Q: The target is UPF0213 protein JT31_14965, from Gammaproteobacteria: MTSWYLYLIRCTDNRLYTGITTDVERRFAQHQAGKGAKALRGKGELALVFSQAVGDRSLALRAEYRIKQLSKAEKERLVGGKMPLEDLLASLQGKTR

The starting binder is a nanobody: EVQLLESGGGLVQPGGSLRLSCAASGFTVGLYVMSWVRQAPGKGPEWVSGISGGDGTTYYAASVKGRFTISRDNSKNTLYLQMNSLRAEDTAVYYCARAMILNPKSGKYPRGQGTLVTVSS

A: All structures and binding outcomes here are computed predictions, not measurements.

Q: Numbering each chain sequentially, does p.Tyr59Arg, in CDR2, reduce the binder's affinity for the target?

A: Yes, predicted affinity decreases. The binder's Tyr59 lies against target Val24, Glu25 and Ser51, and hydrogen-bonds to that serine. Arginine might seem a natural partner for Glu25, but the variant has no reliably modelled binding position. The aromatic ring probably matters more here than an opposite charge.

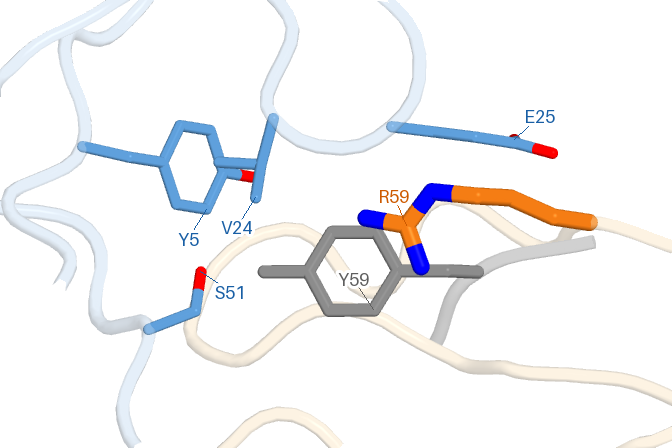
The p.Tyr59Arg site, with the old side chain gray, the new one orange, and target Tyr5, Val24, Glu25 and Ser51 blue. The close-ups each come from a single predicted structure, whose polar contacts are dashed; the text follows the consensus of the predictions, so the two can differ.

Q: Does p.Val33Ala, in CDR1, hurt binding?

A: Yes, it is predicted to hurt. The binder's Val33 rests on Val49 and Phe50 in a target strand, and with alanine the binder's placement becomes uncertain. Removing two methyl groups likely leaves this hydrophobic patch underfilled. The starting design stays.

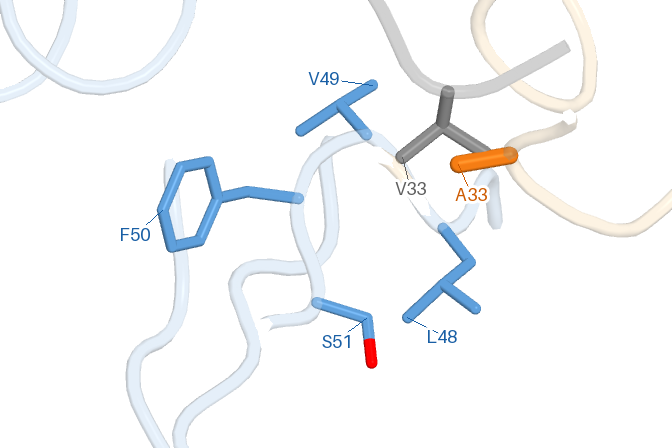
The p.Val33Ala site, with target Leu48, Val49, Phe50 and Ser51.

Q: How does the p.Tyr59Trp variant bind compared with the best design so far?

A: It is predicted to bind more tightly. Tryptophan keeps the contacts with target Val24 and Glu25 and trades Ser51, including the hydrogen bond, for Leu48. Binder Val33 also reaches Leu48, while binder Thr57 leaves target Tyr5 and binder Tyr60 loses its backbone bond to Glu25. The broader ring plausibly buries enough nonpolar surface to outweigh those losses. The mutation is carried forward.

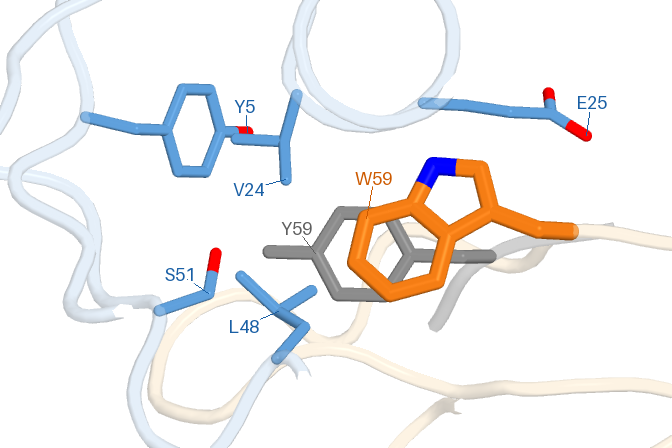
The p.Tyr59Trp site, with target Tyr5, Val24, Glu25, Leu48 and Ser51.

Q: How does p.Tyr32Gln + p.Tyr109Phe stack up against the best design so far?

A: Ahead of it in predicted binding. In CDR1, Tyr32 touches target Gly80 and Gly81 and hydrogen-bonds to the Gly81 backbone; the slimmer glutamine bonds to the Val79 backbone instead. Binder Asp55 also gains contact with target Ala53. In this background, neither residue at CDR3 position 109 makes a lasting target contact. The visible change is thus around position 32, but this trial cannot divide the credit. Both mutations are kept.

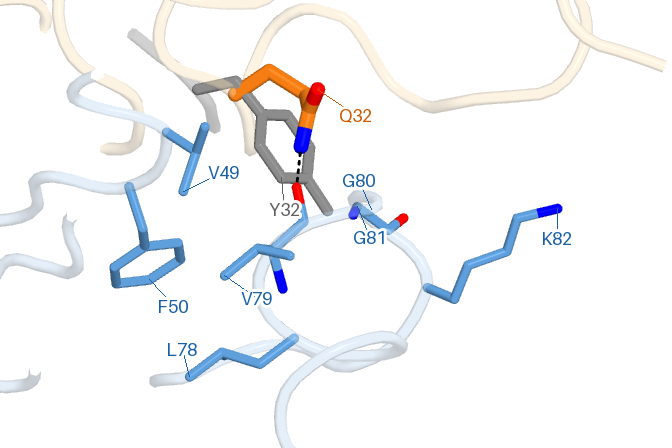
The p.Tyr32Gln site, with target Val49, Val79, Gly80 and Gly81.

Q: Does p.Leu102Tyr, in CDR3, weaken the interaction?

A: Yes, the modelled interaction weakens. Leucine and tyrosine both sit against Phe28 and Ala29 on a target helix, and binder Leu31 adds a contact with target Pro84. The contacts do not explain the decline, though a flat, polar-tipped ring may suit this spot less well.

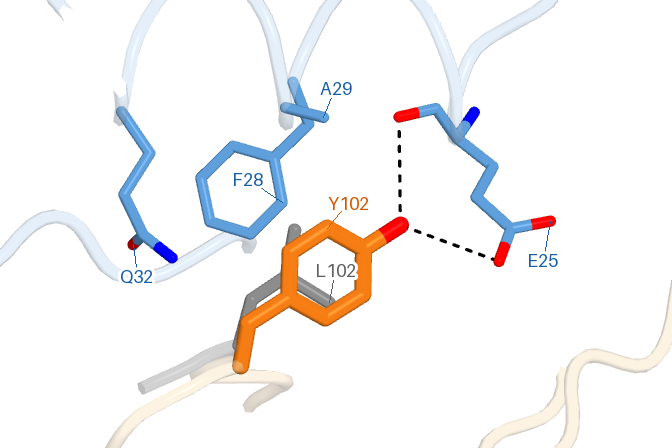
The p.Leu102Tyr site, with target Glu25, Phe28 and Ala29.

Q: Does p.Val33Phe reduce affinity?

A: Yes, affinity is expected to fall. Phenylalanine covers the same target stretch as valine, Leu48 through Ser51. However, binder Gly53 loses its backbone hydrogen bond with Ser51, and binder Asp55 its bond to target Tyr5. Gains elsewhere, including binder Thr28 bonding to target Gly81, do not compensate. The ring may nudge CDR2 off the strand, suggesting that phenylalanine is too large where alanine is too small.

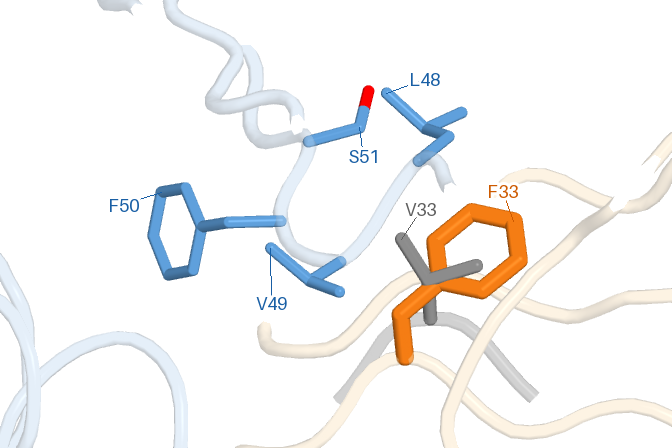
The p.Val33Phe site, with target Leu48, Val49, Phe50 and Ser51.

Q: Does p.Ala99Trp, in CDR3, hurt binding?

A: No, predicted binding is essentially unchanged. Alanine only grazes target Ala47, Leu48 and Val49, whereas tryptophan settles against Val49, and binder Asp55 gains a bond to the target's Ala53 backbone. There seems to be room for bulk but little reward for it, so Ala99 stays.

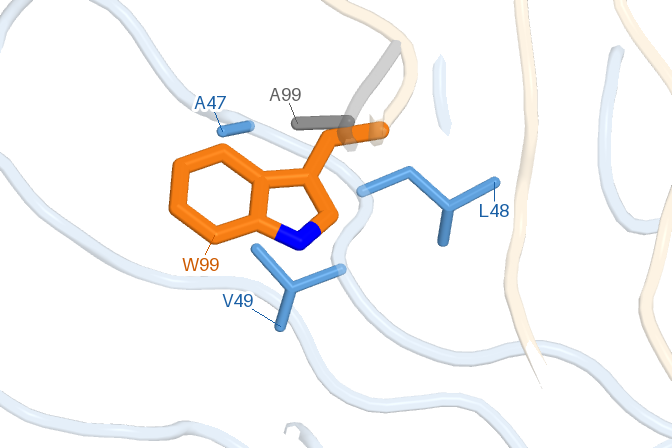
The p.Ala99Trp site, with target Ala47, Leu48 and Val49.

Q: Describe how the p.Leu102Trp variant binds compared with the best design so far.

A: It is predicted to bind far more weakly. Leucine fits against target Phe28 and Ala29, but tryptophan yields no dependable model of the complex. Its double ring is probably too bulky for that helix surface.

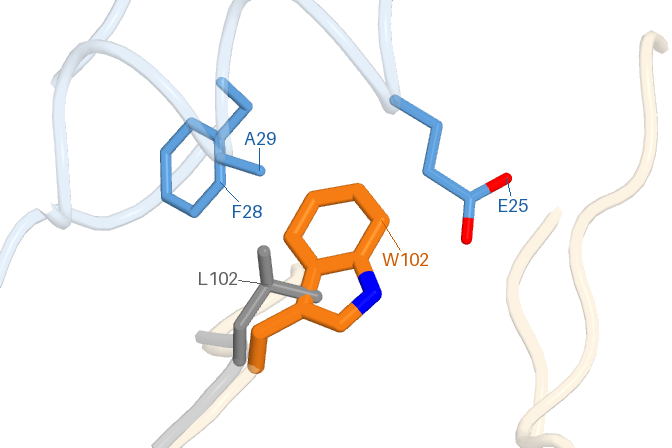
The p.Leu102Trp site, with target Glu25, Phe28 and Ala29.

Q: Where does p.Trp59Tyr + p.Ala99Gly stand against the best design so far?

A: Behind it in computed binding. The restored tyrosine touches only target Glu25, giving up tryptophan's contacts with Val24 and Leu48. Glycine at 99 still brushes target Leu48 and Val49, but no longer Ala47. The result agrees with the earlier advantage of Trp59, although glycine's flexibility could also contribute. Neither mutation is kept.

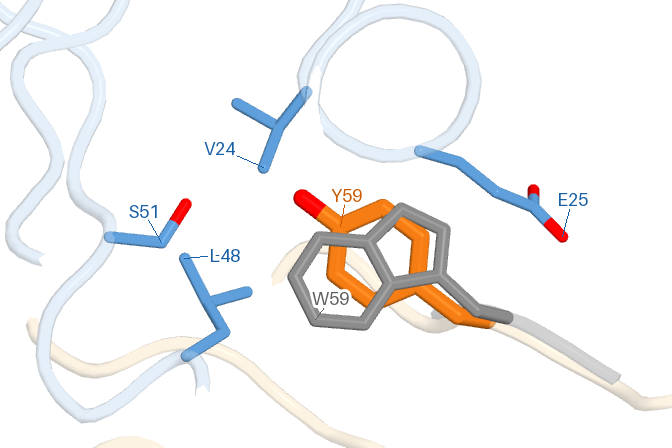
The p.Trp59Tyr site, with target Val24, Glu25, Leu48 and Ser51.

Q: Does p.Met100Tyr, in CDR3, weaken the interaction?

A: Yes, it is predicted to weaken it. Both residues lean on target Phe28 and Leu48 and form a backbone-to-backbone hydrogen bond with Leu48, and binder Leu31 gains target Pro84. No lost contact accounts for the result; perhaps a rigid ring adapts less well than methionine.

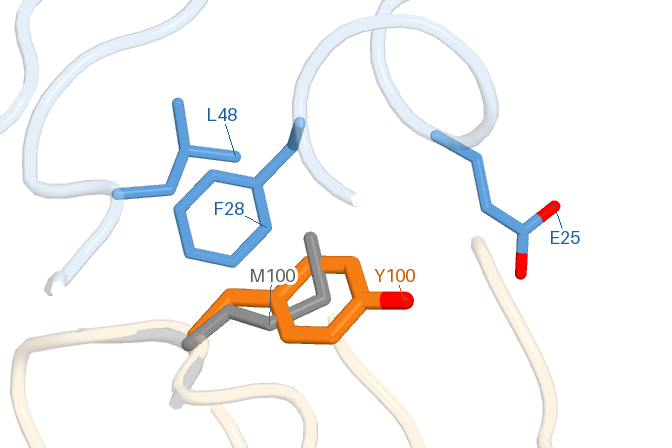
The p.Met100Tyr site, with target Glu25, Phe28 and Leu48.

Q: Does p.Gly53Tyr, in CDR2, reduce affinity?

A: Yes, predicted affinity drops sharply. The binder's Gly53 hydrogen-bonds to target Ser51, backbone to backbone, and with tyrosine the binder cannot be placed with confidence. Having no side chain likely lets glycine approach the strand closely, where a large ring would clash.

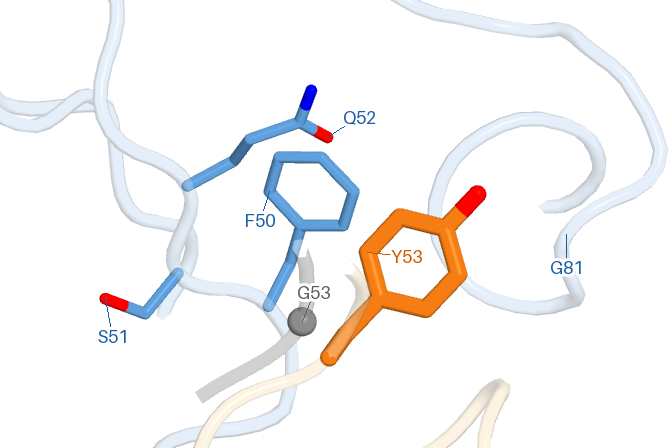
The p.Gly53Tyr site, with target Phe50, Ser51, Gln52 and Gly81.

Q: Does the neighbouring mutation p.Gly54Leu hurt binding?

A: Yes, modelled binding suffers. Leucine makes firm contact with target Gln52, which glycine only skims. But binder Val33 and Ser52 lose touch with target Ser51, and binder Gly53 loses its backbone bond there. New contacts from binder Asp55 and Trp59 apparently cannot repay this disturbance along the strand.

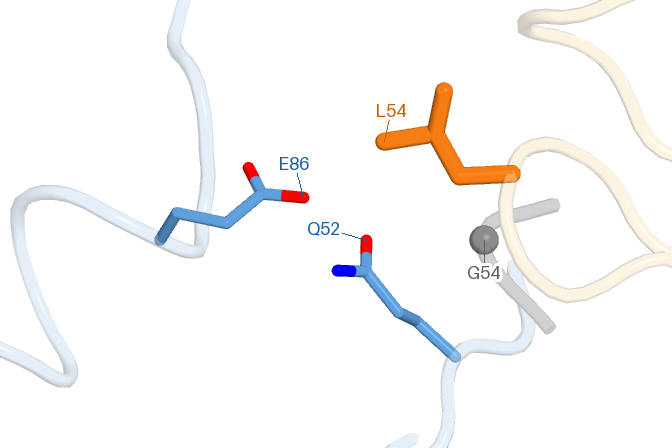
The p.Gly54Leu site, with target Gln52 and Glu86.

Q: How does the p.Leu102Ile variant bind compared with the best design so far?

A: More weakly, by prediction. Isoleucine keeps target Phe28 but loses Ala29, while binder Leu31 picks up target Pro84. Isoleucine matches leucine in size but branches nearer the backbone, so shape appears to matter here as well as bulk. Leu102 stays.

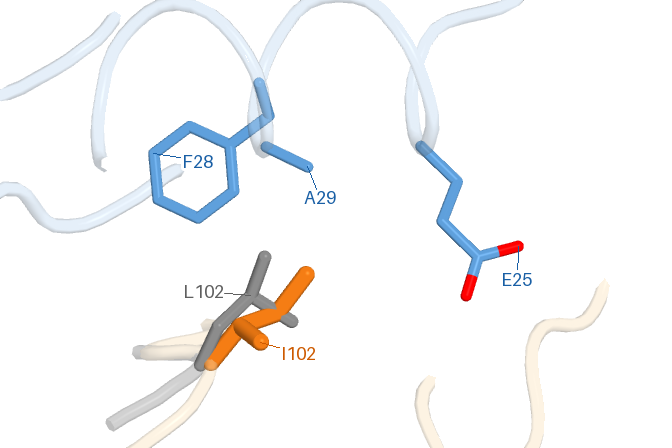
The p.Leu102Ile site, with target Glu25, Phe28 and Ala29.

Q: How does p.Asp55Glu, in CDR2, stack up against the best design so far?

A: Far ahead of it in predicted binding. Aspartate hydrogen-bonds to target Tyr5 and touches Ala53. Glutamate lies along target Tyr5, Gln52 and Ala53 and bonds to the Ala53 backbone. Binder Thr57 loses a bond to Tyr5, but binder Thr28 gains a backbone bond with target Gly81, and binder Leu31 meets target Pro84. Since the charge is unchanged, the benefit probably comes from the reach of one extra methylene. The mutation is carried forward.

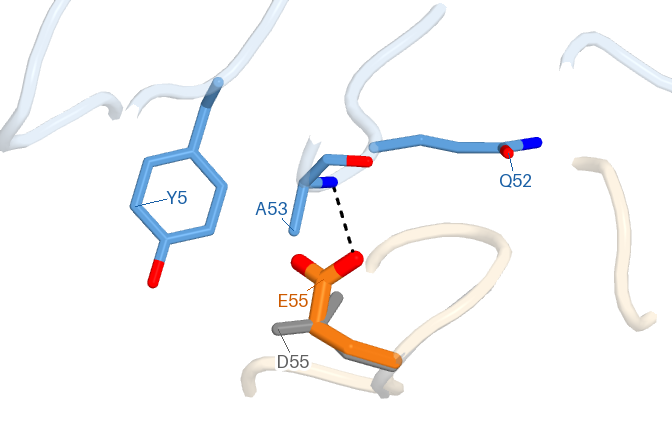
The p.Asp55Glu site, with target Tyr5, Gln52 and Ala53.

Q: Does p.Ser52Arg + p.Arg98Asn weaken the interaction?

A: Yes, the predicted interaction weakens greatly. In CDR2, Ser52 touches target Ser51, and arginine extends to Tyr5 and Val24 as well. In CDR3, Arg98 bonds to the target's Gly80 backbone, while the shorter asparagine makes no consistent contact. Binder Thr28 loses its backbone bond with Gly81, and binder Leu31 and Glu55 part from Pro84 and Tyr5, respectively. Crowding at 52, a lost anchor at 98, or both could be responsible. Neither mutation is kept.

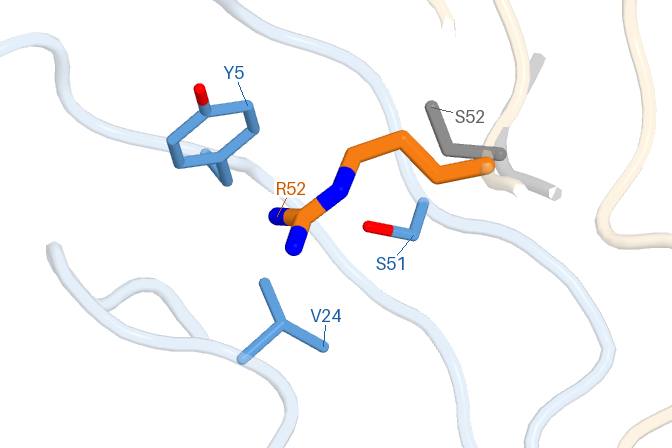
The p.Ser52Arg site, with target Tyr5, Val24 and Ser51.

Q: Does p.Gln32His reduce affinity?

A: Yes, computed affinity decreases. In the best design so far, binder Gln32 hydrogen-bonds to the backbones of target Val49 and Val79. Histidine keeps only the Val79 bond and rests against Gly80. The bond from binder Arg98 to Gly80 also disappears, as does binder Thr28's backbone bond with Gly81. Glutamine's flexible amide seems better able to bridge the two target segments.

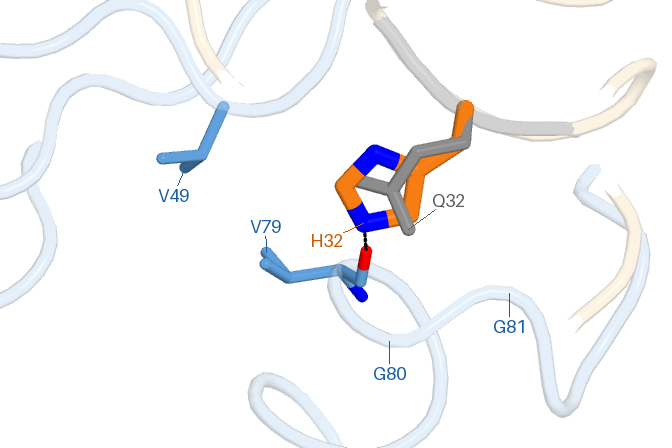
The p.Gln32His site, with target Val49, Val79, Gly80 and Gly81.

Q: Does p.Met100Val hurt binding?

A: No, binding is predicted to stay about the same. Valine preserves the contacts with target Phe28 and Leu48, including the backbone bond. Binder Trp59 gains target Ser51, while binder Val33 loses Leu48. A smaller aliphatic side chain appears sufficient, but with no clear gain, Met100 stays.

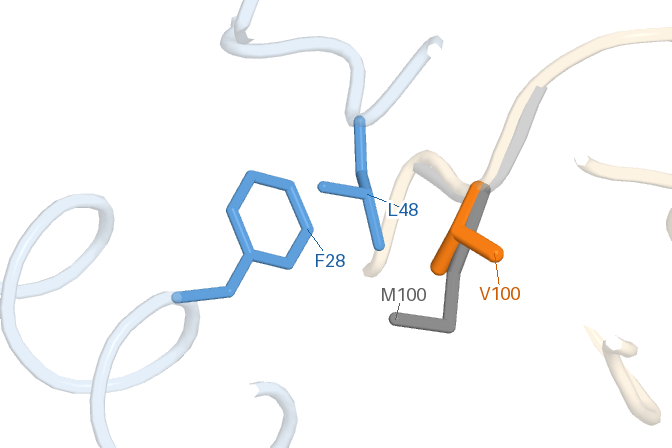
The p.Met100Val site, with target Phe28 and Leu48.

Q: Which design comes out best overall?

A: The one carrying p.Tyr32Gln + p.Asp55Glu + p.Tyr59Trp + p.Tyr109Phe, which has a confidently modelled interface and is predicted to bind far better than the start: EVQLLESGGGLVQPGGSLRLSCAASGFTVGLQVMSWVRQAPGKGPEWVSGISGGEGTTWYAASVKGRFTISRDNSKNTLYLQMNSLRAEDTAVYYCARAMILNPKSGKFPRGQGTLVTVSS

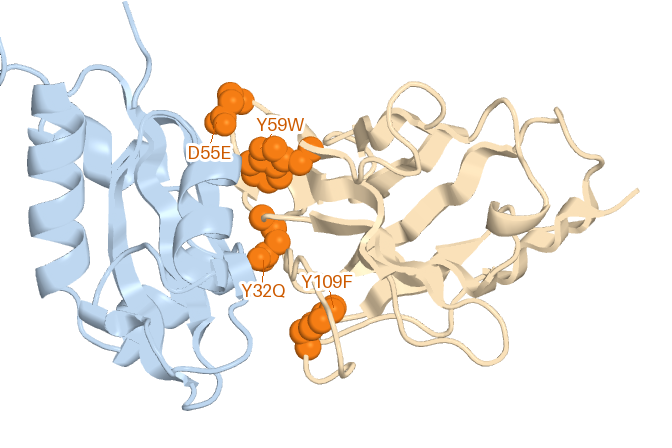
The final complex, with the target pale blue, the binder pale orange and the side chains that differ from the start as orange spheres.

Q: What does this target want from a binder?

A: The predictions favor a close fit along the target strand from Ala47 to Ala53. Binder Gly53 and Met100 hold it through backbone hydrogen bonds, with a medium-sized valine at 33 against it. On the target helix, they favor tryptophan at binder position 59, spanning Val24, Glu25 and the strand's Leu48, and leucine at 102 against Phe28 and Ala29. Methionine and valine serve similarly at 100.

Among the binder's polar residues, they favor side chains long enough to reach target backbone: glutamate at 55 for Ala53, glutamine at 32 for Val49 and Val79, and possibly arginine at 98 for Gly80, though no trial isolates it.

They disfavor aromatic rings at binder positions 33, 100 and 102, bulky replacements for Gly53 and Gly54, alanine at 33, isoleucine at 102 and arginine at 59. Extra contacts do not appear to pay when they cost the backbone bond to target Ser51.